# Mutations in an antibody Fv directed at a NifU family protein

The site considered here, on a NifU family protein from Actinomycetes, posed a problem of mixed chemistry. Its helices and loops presented aliphatic and aromatic side chains among glutamates and arginines, so a binder had to cover nonpolar surface without burying charges that lacked partners. No antibody described here was made or assayed, and all structures and effects on binding are predictions.

Target sequence: MSEHEAEINEVVGAMNELVARDGGKVSVLGYEEAAARLQLDYDTGRNAECETCLITPDTLRDFVKEGLRSRGVAVADVVVHPS

Starting Fv: VH: EVQLQQSGTVLARPGASVKMSCKASGYTFTSYDMHWVKQRPGQGLEWIGTINPYSGTTSYNQKFKGKAKLTAVTSASTAYMEVSSLTNEDSAVYYCTRALTRSSPALSYWGQGTSVTVSS VL: DVLMTQTPLSLPVSLGDQASISCRSSQSKFPEFLYLFLEWYLQKPGQSPKLLIYKASNRASGVPDRFSGSGSGTDFTLKISRVEAEDLGVYYCFQSLFDHTFGGGTKLEIK

Structure prediction before any mutation:
Amino acid sequence: MSEHEAEINEVVGAMNELVARDGGKVSVLGYEEAAARLQLDYDTGRNAECETCLITPDTLRDFVKEGLRSRGVAVADVVVHPS
Amino acid sequence: EVQLQQSGTVLARPGASVKMSCKASGYTFTSYDMHWVKQRPGQGLEWIGTINPYSGTTSYNQKFKGKAKLTAVTSASTAYMEVSSLTNEDSAVYYCTRALTRSSPALSYWGQGTSVTVSS
Amino acid sequence: DVLMTQTPLSLPVSLGDQASISCRSSQSKFPEFLYLFLEWYLQKPGQSPKLLIYKASNRASGVPDRFSGSGSGTDFTLKISRVEAEDLGVYYCFQSLFDHTFGGGTKLEIK
């Protein structure tokens, strides 16, 4: 499995705790090891345009990237697919 | 103007239950979570839990699971808290409070508090 | 559970002095996010609590600029640059990252 699977799962789990307040959910779509790119699905819950979301798609990307960096995982990109 | 109007003082006996209310006005009631906070006489603040009045979903401080029950009636723009199996430790002022914005956790609007006294 | 430790417990000051109140979180997971979920409240005698600072450093509406918040990670500070009589009361920090926890309070007293 991915060399960063534990760290990715931990960070995504924390994001799920935060977004659950709006009924949202984050899922890992995949991790491209050669490109160091993490692909996420983000169902924003109450507001598909995310006008009043606690965590916007852009904020989610930034939080995940910083959370991984803090755990020793430097990814090149985190791509958030809002749904 | 956002206002949270809480129900009046309660004098209760040990073992009873009390249900208090928090009537909201000046905003769309279902758009914001409602939080509840306890303060015993001369003591600090304790977070009890929150309710999403749109979905009815609740989250509780572990200390208050089974002790407090949060509900909401959207047609009346009113949140409720029931505290059961009352003891002297439940004597406190109870506040309802609403977040600053839908997405901010900051507690910017507060009711005036409901005082509950449990006497043996 | 996450603890929020405030110091000092009581803070006697003279009018016009600077006051500084510390809040430290035991949050060990994702402390880099905590500042977004960190607030300060003032409760004056006989009143409901009032929001002063949110997101660690943003003043709430109507709060004088003599109040400032700072901090990152797990350590946060509220400063009052020139204490006035209306600043008396108990100050609480609060965090809501995963758990929801108030600090124990700091009583500001005028000597």

Each mutant was built from and compared with the parent, the best design at that point. Numbering runs sequentially along each chain rather than by an antibody scheme. Binder residues are marked VH or VL, and all others belong to the target.

## VL F30Y and VL F98Y

The mutant combining VL F30Y and VL F98Y scored far below the parent. VL Phe30, in CDR-L1, had rested against the target's helical residues Glu10, Val11, Ala14 and Arg71, while VL Phe98, in CDR-L3, had covered Ala14, Glu17 and Leu18. No reliable pose emerged for the mutant. Burying hydroxyl groups on this partly nonpolar surface may have been costly, although the two mutations could not be separated.

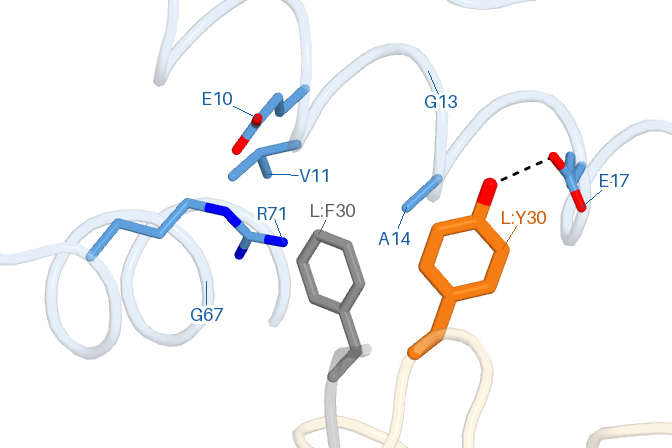
VL F30Y near target Glu10, Val11, Ala14 and Arg71, with the old side chain in gray, the new one in orange and target residues in blue. These views use one predicted model apiece and draw its polar contacts as dashes; the text follows the consensus of the predictions, so the two can differ.

## VH R102T and VL F33T

With VH R102T and VL F33T, the Fv underperformed the parent in silico. VH Arg102, in CDR-H3, had lain against Arg46 despite their like charges, and VL Phe33, in CDR-L1, had contacted Met15 and Phe63. The mutant's placement was uncertain, but lost packing may have outweighed any relief from repulsion.

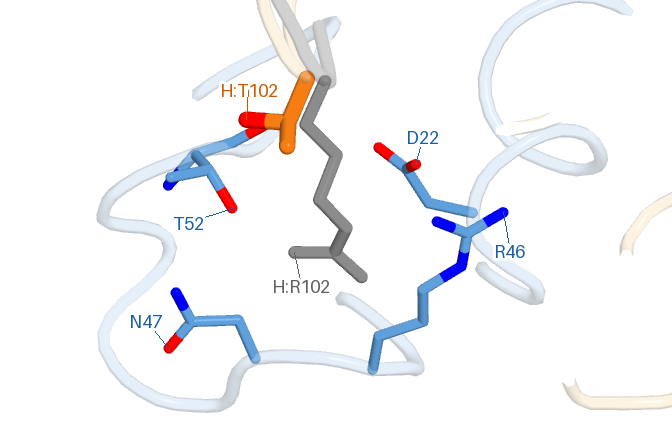
VH R102T, laid onto the parent's pose, with target Asp22, Arg46, Asn47 and Thr52.

## VH P105L, VL F30Y and VL E32K

The triple mutant VH P105L, VL F30Y and VL E32K scored far lower than the parent. Previously, VH Pro105 had met Leu54, and VL Glu32 had formed a hydrogen bond to Ser70 and a salt bridge with Arg71, which VL Phe30 also touched. The new complex could not be modelled with confidence. Charge reversal beside Arg71 was a plausible contributor.

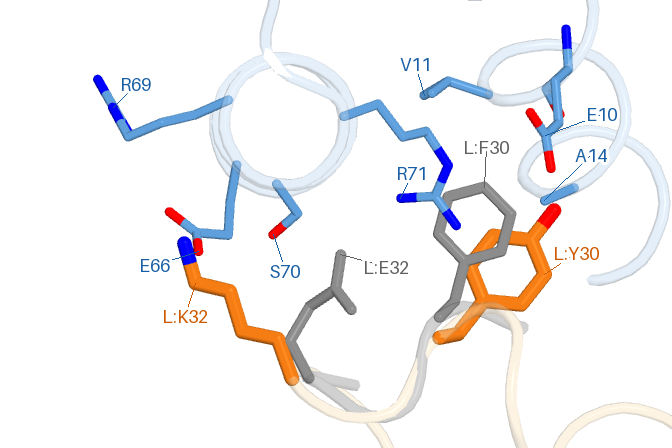
VL F30Y and VL E32K, laid onto the parent's pose, with target Glu10, Ala14, Ser70 and Arg71.

## VL E32H, VL F33Y and VL L97I

Together, VL E32H, VL F33Y and VL L97I underperformed by a wide margin in silico, and gave no dependable pose. Histidine, being mostly neutral, was unlikely to replace the salt bridge from VL Glu32 to Arg71. The mutations also altered the ring facing Met15 and Phe63 and reshaped VL Leu97, which had packed against Leu18 while its backbone hydrogen-bonded to Arg21.

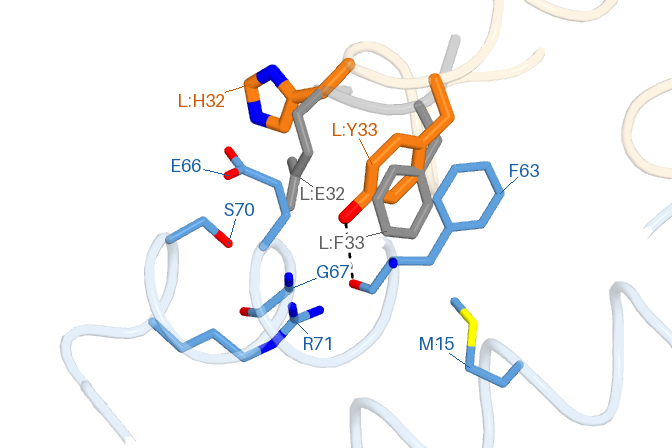
VL F33Y and VL E32H with target Met15, Phe63, Ser70 and Arg71.

## VH S103E and VL F30K

Pairing VH S103E with VL F30K gave a mutant that scored far below the parent. VH Ser103 had only grazed Thr52, Cys53 and Leu54, whereas VL Phe30 had packed extensively. The new arrangement remained unresolved, but lysine would have replaced that ring with a flexible positive side chain near Arg71.

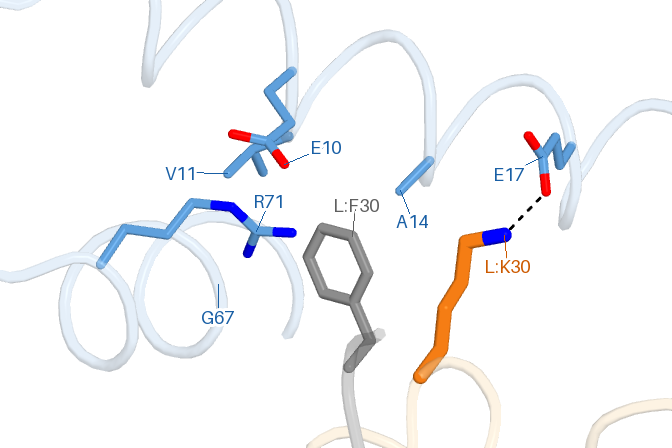
VL F30K with target Glu10, Val11, Ala14 and Arg71.

## VL F37Q

VL F37Q scored about level with the parent and was not retained. VL Phe37, in CDR-L1, had contacted Leu54, but the glutamine lay against Phe63 in a shifted pose. VL Tyr35 gained packing and a hydrogen bond with Glu66, while VL Phe30 left Glu10, Val11 and Arg71 for Glu17. The gains and losses appeared to cancel.

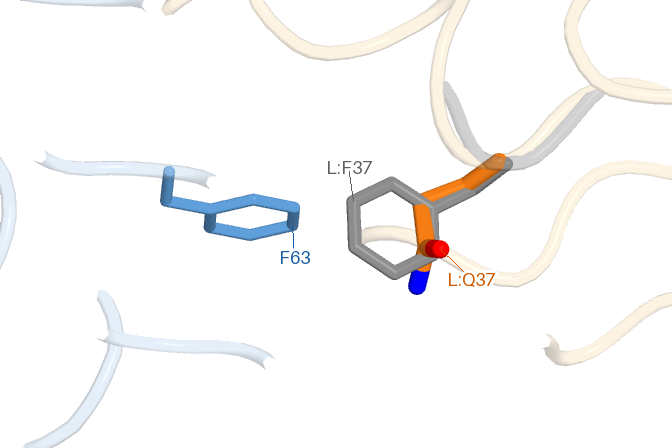
VL F37Q beside target Phe63, with the parent laid onto the mutant's pose.

## VL L97V and VL H100W

The CDR-L3 mutant VL L97V with VL H100W scored below the parent. VL Leu97 had engaged Leu18 and Arg21, and VL His100 had just brushed Arg21. A shorter reach toward Leu18 or crowding by the indole could have been responsible, but there was no trustworthy pose to distinguish them.

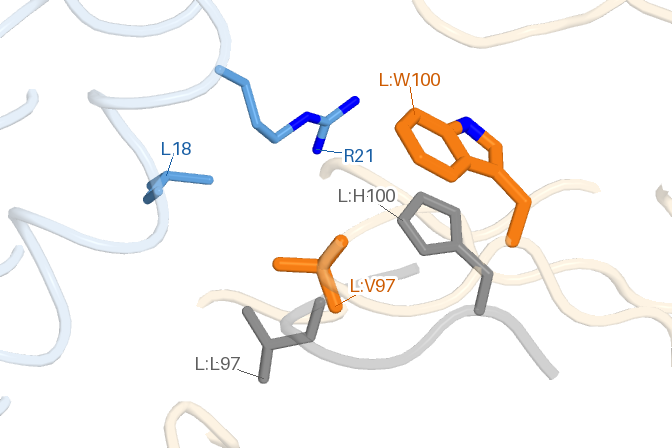
VL L97V and VL H100W with target Leu18 and Arg21.

## VL F30Y and VL P31D

VL F30Y combined with VL P31D underperformed the parent heavily in silico. VL Pro31 had made no persistent target contact, but may have shaped the loop that held VL Phe30 against Val11 and Ala14. With the mutant's binding mode undetermined, an effect on the loop could not be told apart from that of the added hydroxyl.

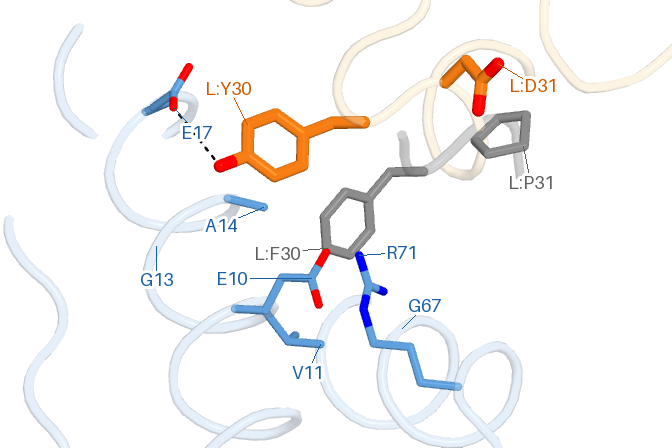
VL F30Y and VL P31D with target Glu10, Val11, Ala14 and Arg71.

## VL F30Q and VL L36V

The Fv bearing VL F30Q and VL L36V scored far below the parent. One mutation made VL Phe30 polar, and the other shortened VL Leu36, which had leaned on Phe63. No convincing complex was predicted, and reduced hydrophobic contact at either CDR-L1 position was a possible cause.

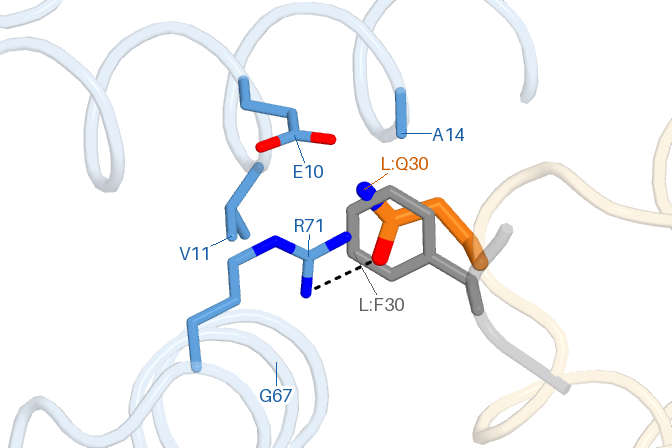
VL F30Q with target Glu10, Val11, Ala14 and Arg71.

## VH S103G and VL K29R

VH S103G with VL K29R outperformed the parent in silico, and both were carried forward. VL Lys29 had lacked a stable target partner, whereas VL Arg29 formed a salt bridge with Glu17, perhaps through the longer reach of its guanidinium group. VH Gly103 only skimmed Asp22 and Leu54, much as the serine had skimmed Thr52, Cys53 and Leu54. The salt bridge was the more visible explanation, but a contribution from glycine's flexibility could not be excluded.

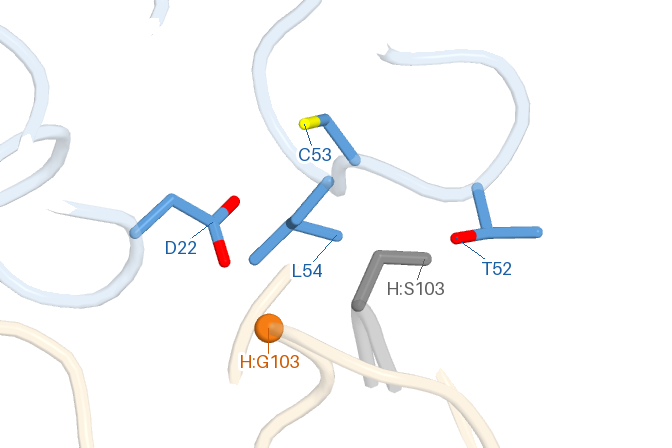
VH S103G with target Asp22, Thr52, Cys53 and Leu54.

## VL S96G and VL F98Y

VL S96G and VL F98Y together scored far below the new parent. VL Gly96 preserved the backbone hydrogen bond to Arg21. VL Tyr98, however, kept Leu18 while losing Ala14 and Glu17, and VL Phe30 lost Val11. This suggested that the hydroxyl displaced the ring from the helix, although glycine may also have loosened CDR-L3.

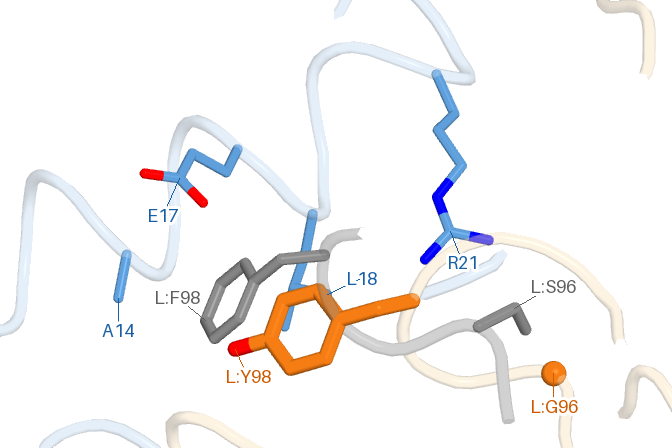
VL F98Y and VL S96G with target Ala14, Glu17, Leu18 and Arg21.

## VH G103S and VL F30Y

The reversion VH G103S, accompanied by VL F30Y, underperformed in silico. The restored serine made only marginal contact with Leu54. VL Tyr30 retained Glu10, Ala14 and Arg71 and hydrogen-bonded to the Glu10 backbone, but gave up Val11, possibly a poor exchange. Every mutant containing VL F30Y scored below its parent, though none carried it alone.

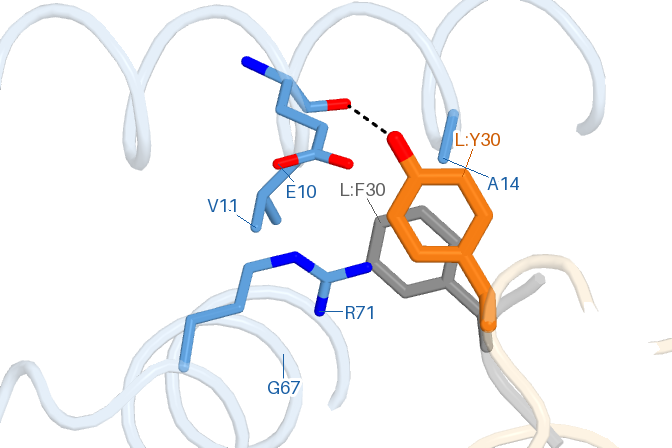
VL F30Y with target Glu10, Val11, Ala14, Gly67 and Arg71.

## VL Y35W

The single mutation VL Y35W scored far above the parent and was adopted. VL Tyr35, in CDR-L1, had scarcely reached Phe63, whereas the tryptophan packed against it. The larger indole probably covered hydrophobic surface that the phenol had left exposed.

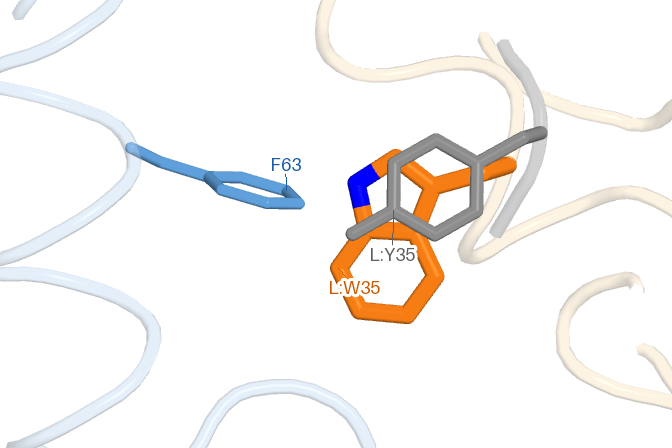
VL Y35W beside target Phe63.

## VL L36I

VL L36I greatly underperformed the parent in silico. In that parent, VL Leu36 had spanned Leu54 and Phe63. Isoleucine kept only Phe63, and the neighbouring VL Trp35 lost its packing against the same ring. Because leucine and isoleucine are isomers, the result pointed to shape: branching next to the backbone apparently disturbed both positions.

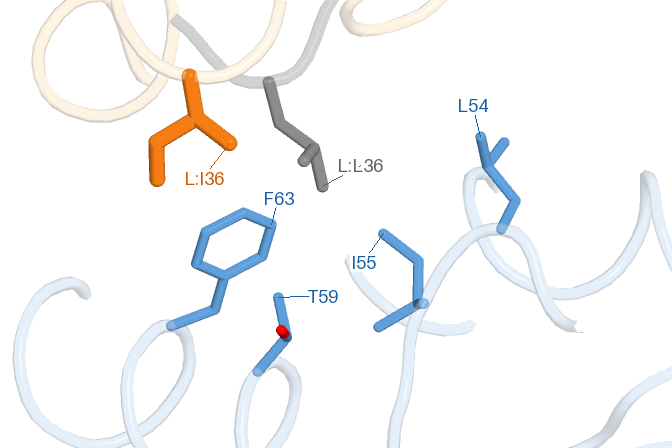
VL L36I with target Leu54, Ile55, Thr59 and Phe63.

## VL L36I and VL L97Q

When VL L36I was joined by VL L97Q, the mutant scored far below the parent. VL Ile36 held neither Leu54 nor Phe63 consistently. VL Gln97 kept the backbone hydrogen bond to Arg21 but no longer packed against Leu18, so both light-chain loops had surrendered nonpolar contact.

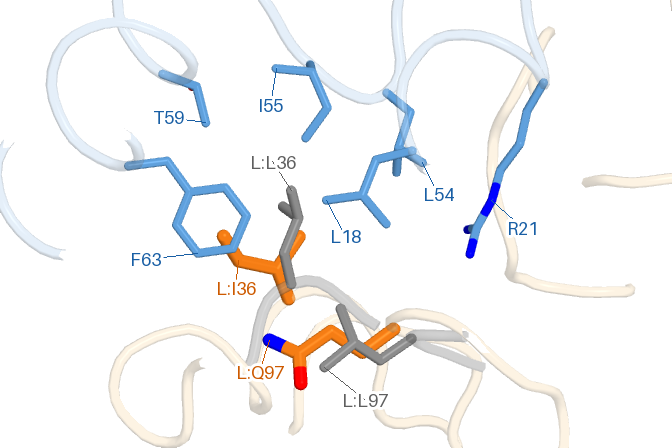
VL L36I and VL L97Q with target Leu18, Arg21, Leu54 and Phe63.

## VH L100A, VL P31K and VL L36Y

The combination of VH L100A, VL P31K and VL L36Y scored above the parent, and all three were kept. Neither of the first two positions had a lasting target contact before or after mutation. Where VL Leu36 had touched Leu54 and Phe63, VL Tyr36 packed against Ile55, Thr59 and Phe63 and hydrogen-bonded to the Leu54 backbone.

Elsewhere, VL Phe33 gained Glu66, while VL Glu32 lost its hydrogen bond to Ser70, VL Trp35 its packing with Phe63 and VL Phe98 its contact with Ala14. Tyrosine plausibly suited a hydrophobic patch edged by accessible backbone, but its contribution was not isolated.

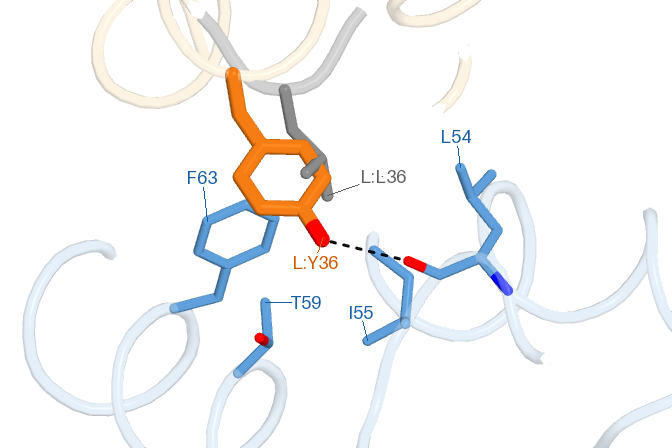
VL L36Y with target Leu54, Ile55, Thr59 and Phe63.

## VL F33L

VL F33L performed much like the parent in silico and was not adopted. VL Phe33 had contacted Met15, Phe63, Glu66 and Gly67, of which leucine retained Phe63 and Glu66. VL Tyr36 also lost Ile55 and its hydrogen bond to Leu54. New packing of VL Glu32 against Ser70 and VL Phe37 against Ile55 may have compensated.

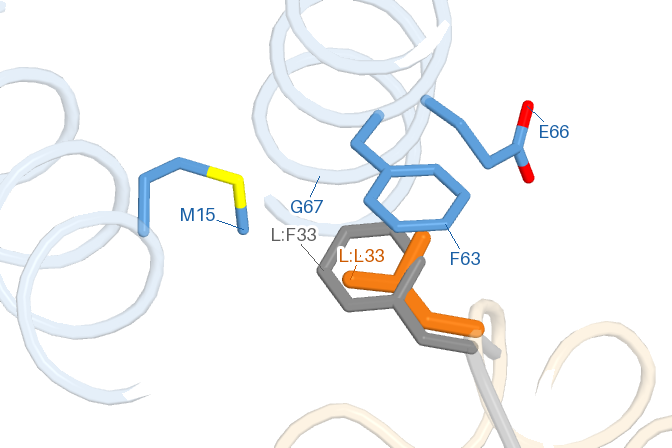
VL F33L with target Met15, Phe63, Glu66 and Gly67.

## VL F33Y

VL F33Y scored on a par with the parent, which remained in place. The tyrosine kept Met15, Phe63 and Gly67, lost Glu66, and added hydrogen bonds to the backbones of Phe63 and Gly67. These bonds may only have repaid the cost of removing the hydroxyl from water.

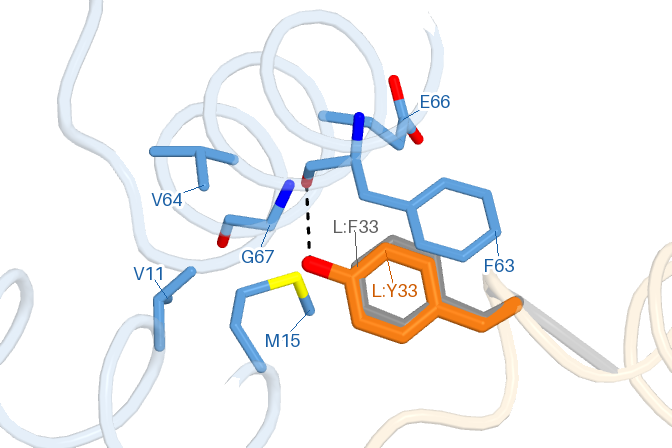
VL F33Y with target Met15, Phe63, Glu66 and Gly67.

## The resulting Fv and the preferences of the site

The best design carried VH L100A, VH S103G, VL K29R, VL P31K, VL Y35W and VL L36Y. It scored far above the starting Fv, and its interface was predicted with confidence.

Final Fv: VH: EVQLQQSGTVLARPGASVKMSCKASGYTFTSYDMHWVKQRPGQGLEWIGTINPYSGTTSYNQKFKGKAKLTAVTSASTAYMEVSSLTNEDSAVYYCTRAATRGSPALSYWGQGTSVTVSS VL: DVLMTQTPLSLPVSLGDQASISCRSSQSRFKEFLWYFLEWYLQKPGQSPKLLIYKASNRASGVPDRFSGSGSGTDFTLKISRVEAEDLGVYYCFQSLFDHTFGGGTKLEIK

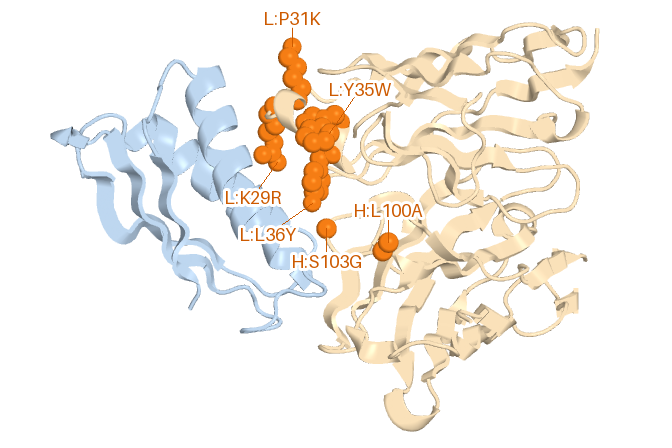
The whole final complex, with the target in pale blue, the binder in pale orange and side chains that differ from the start as orange spheres.

The light chain carried most of the modelled interface. The predictions favored nonpolar side chains against the helices: VL Phe30 on Val11 and Ala14, and VL Leu97 and VL Phe98 on Leu18. Near Phe63 they favored the aromatics VL Trp35 and VL Tyr36, although the tryptophan's packing did not persist in the final model. VL Phe33 tolerated leucine or tyrosine, and VL Phe37 tolerated glutamine with a shift in pose.

Around this hydrophobic centre, the favored design paired VL Arg29 with Glu17, VL Glu32 with Arg71 and VH Asp33 with Arg46, though that aspartate also lay near the like-charged Asp22. The backbones of VL Ser96 and VL Leu97 held Arg21, and that of VH Ser31 held Arg46. Along the target loop, VH Arg102 and VH Gly103 hydrogen-bonded to the backbones of Glu51 and Cys53, respectively, while VH Pro105 covered Leu54.

The clearest feature to avoid was β-branching at VL position 36. On the weaker evidence of combined mutations, the predictions also disfavored polar groups at VL positions 30 and 98, replacement of VL Leu97 and loss of the acid at VL position 32. Overall, they favored closely fitted aromatic and aliphatic side chains, bordered by charges complementary to those of the target.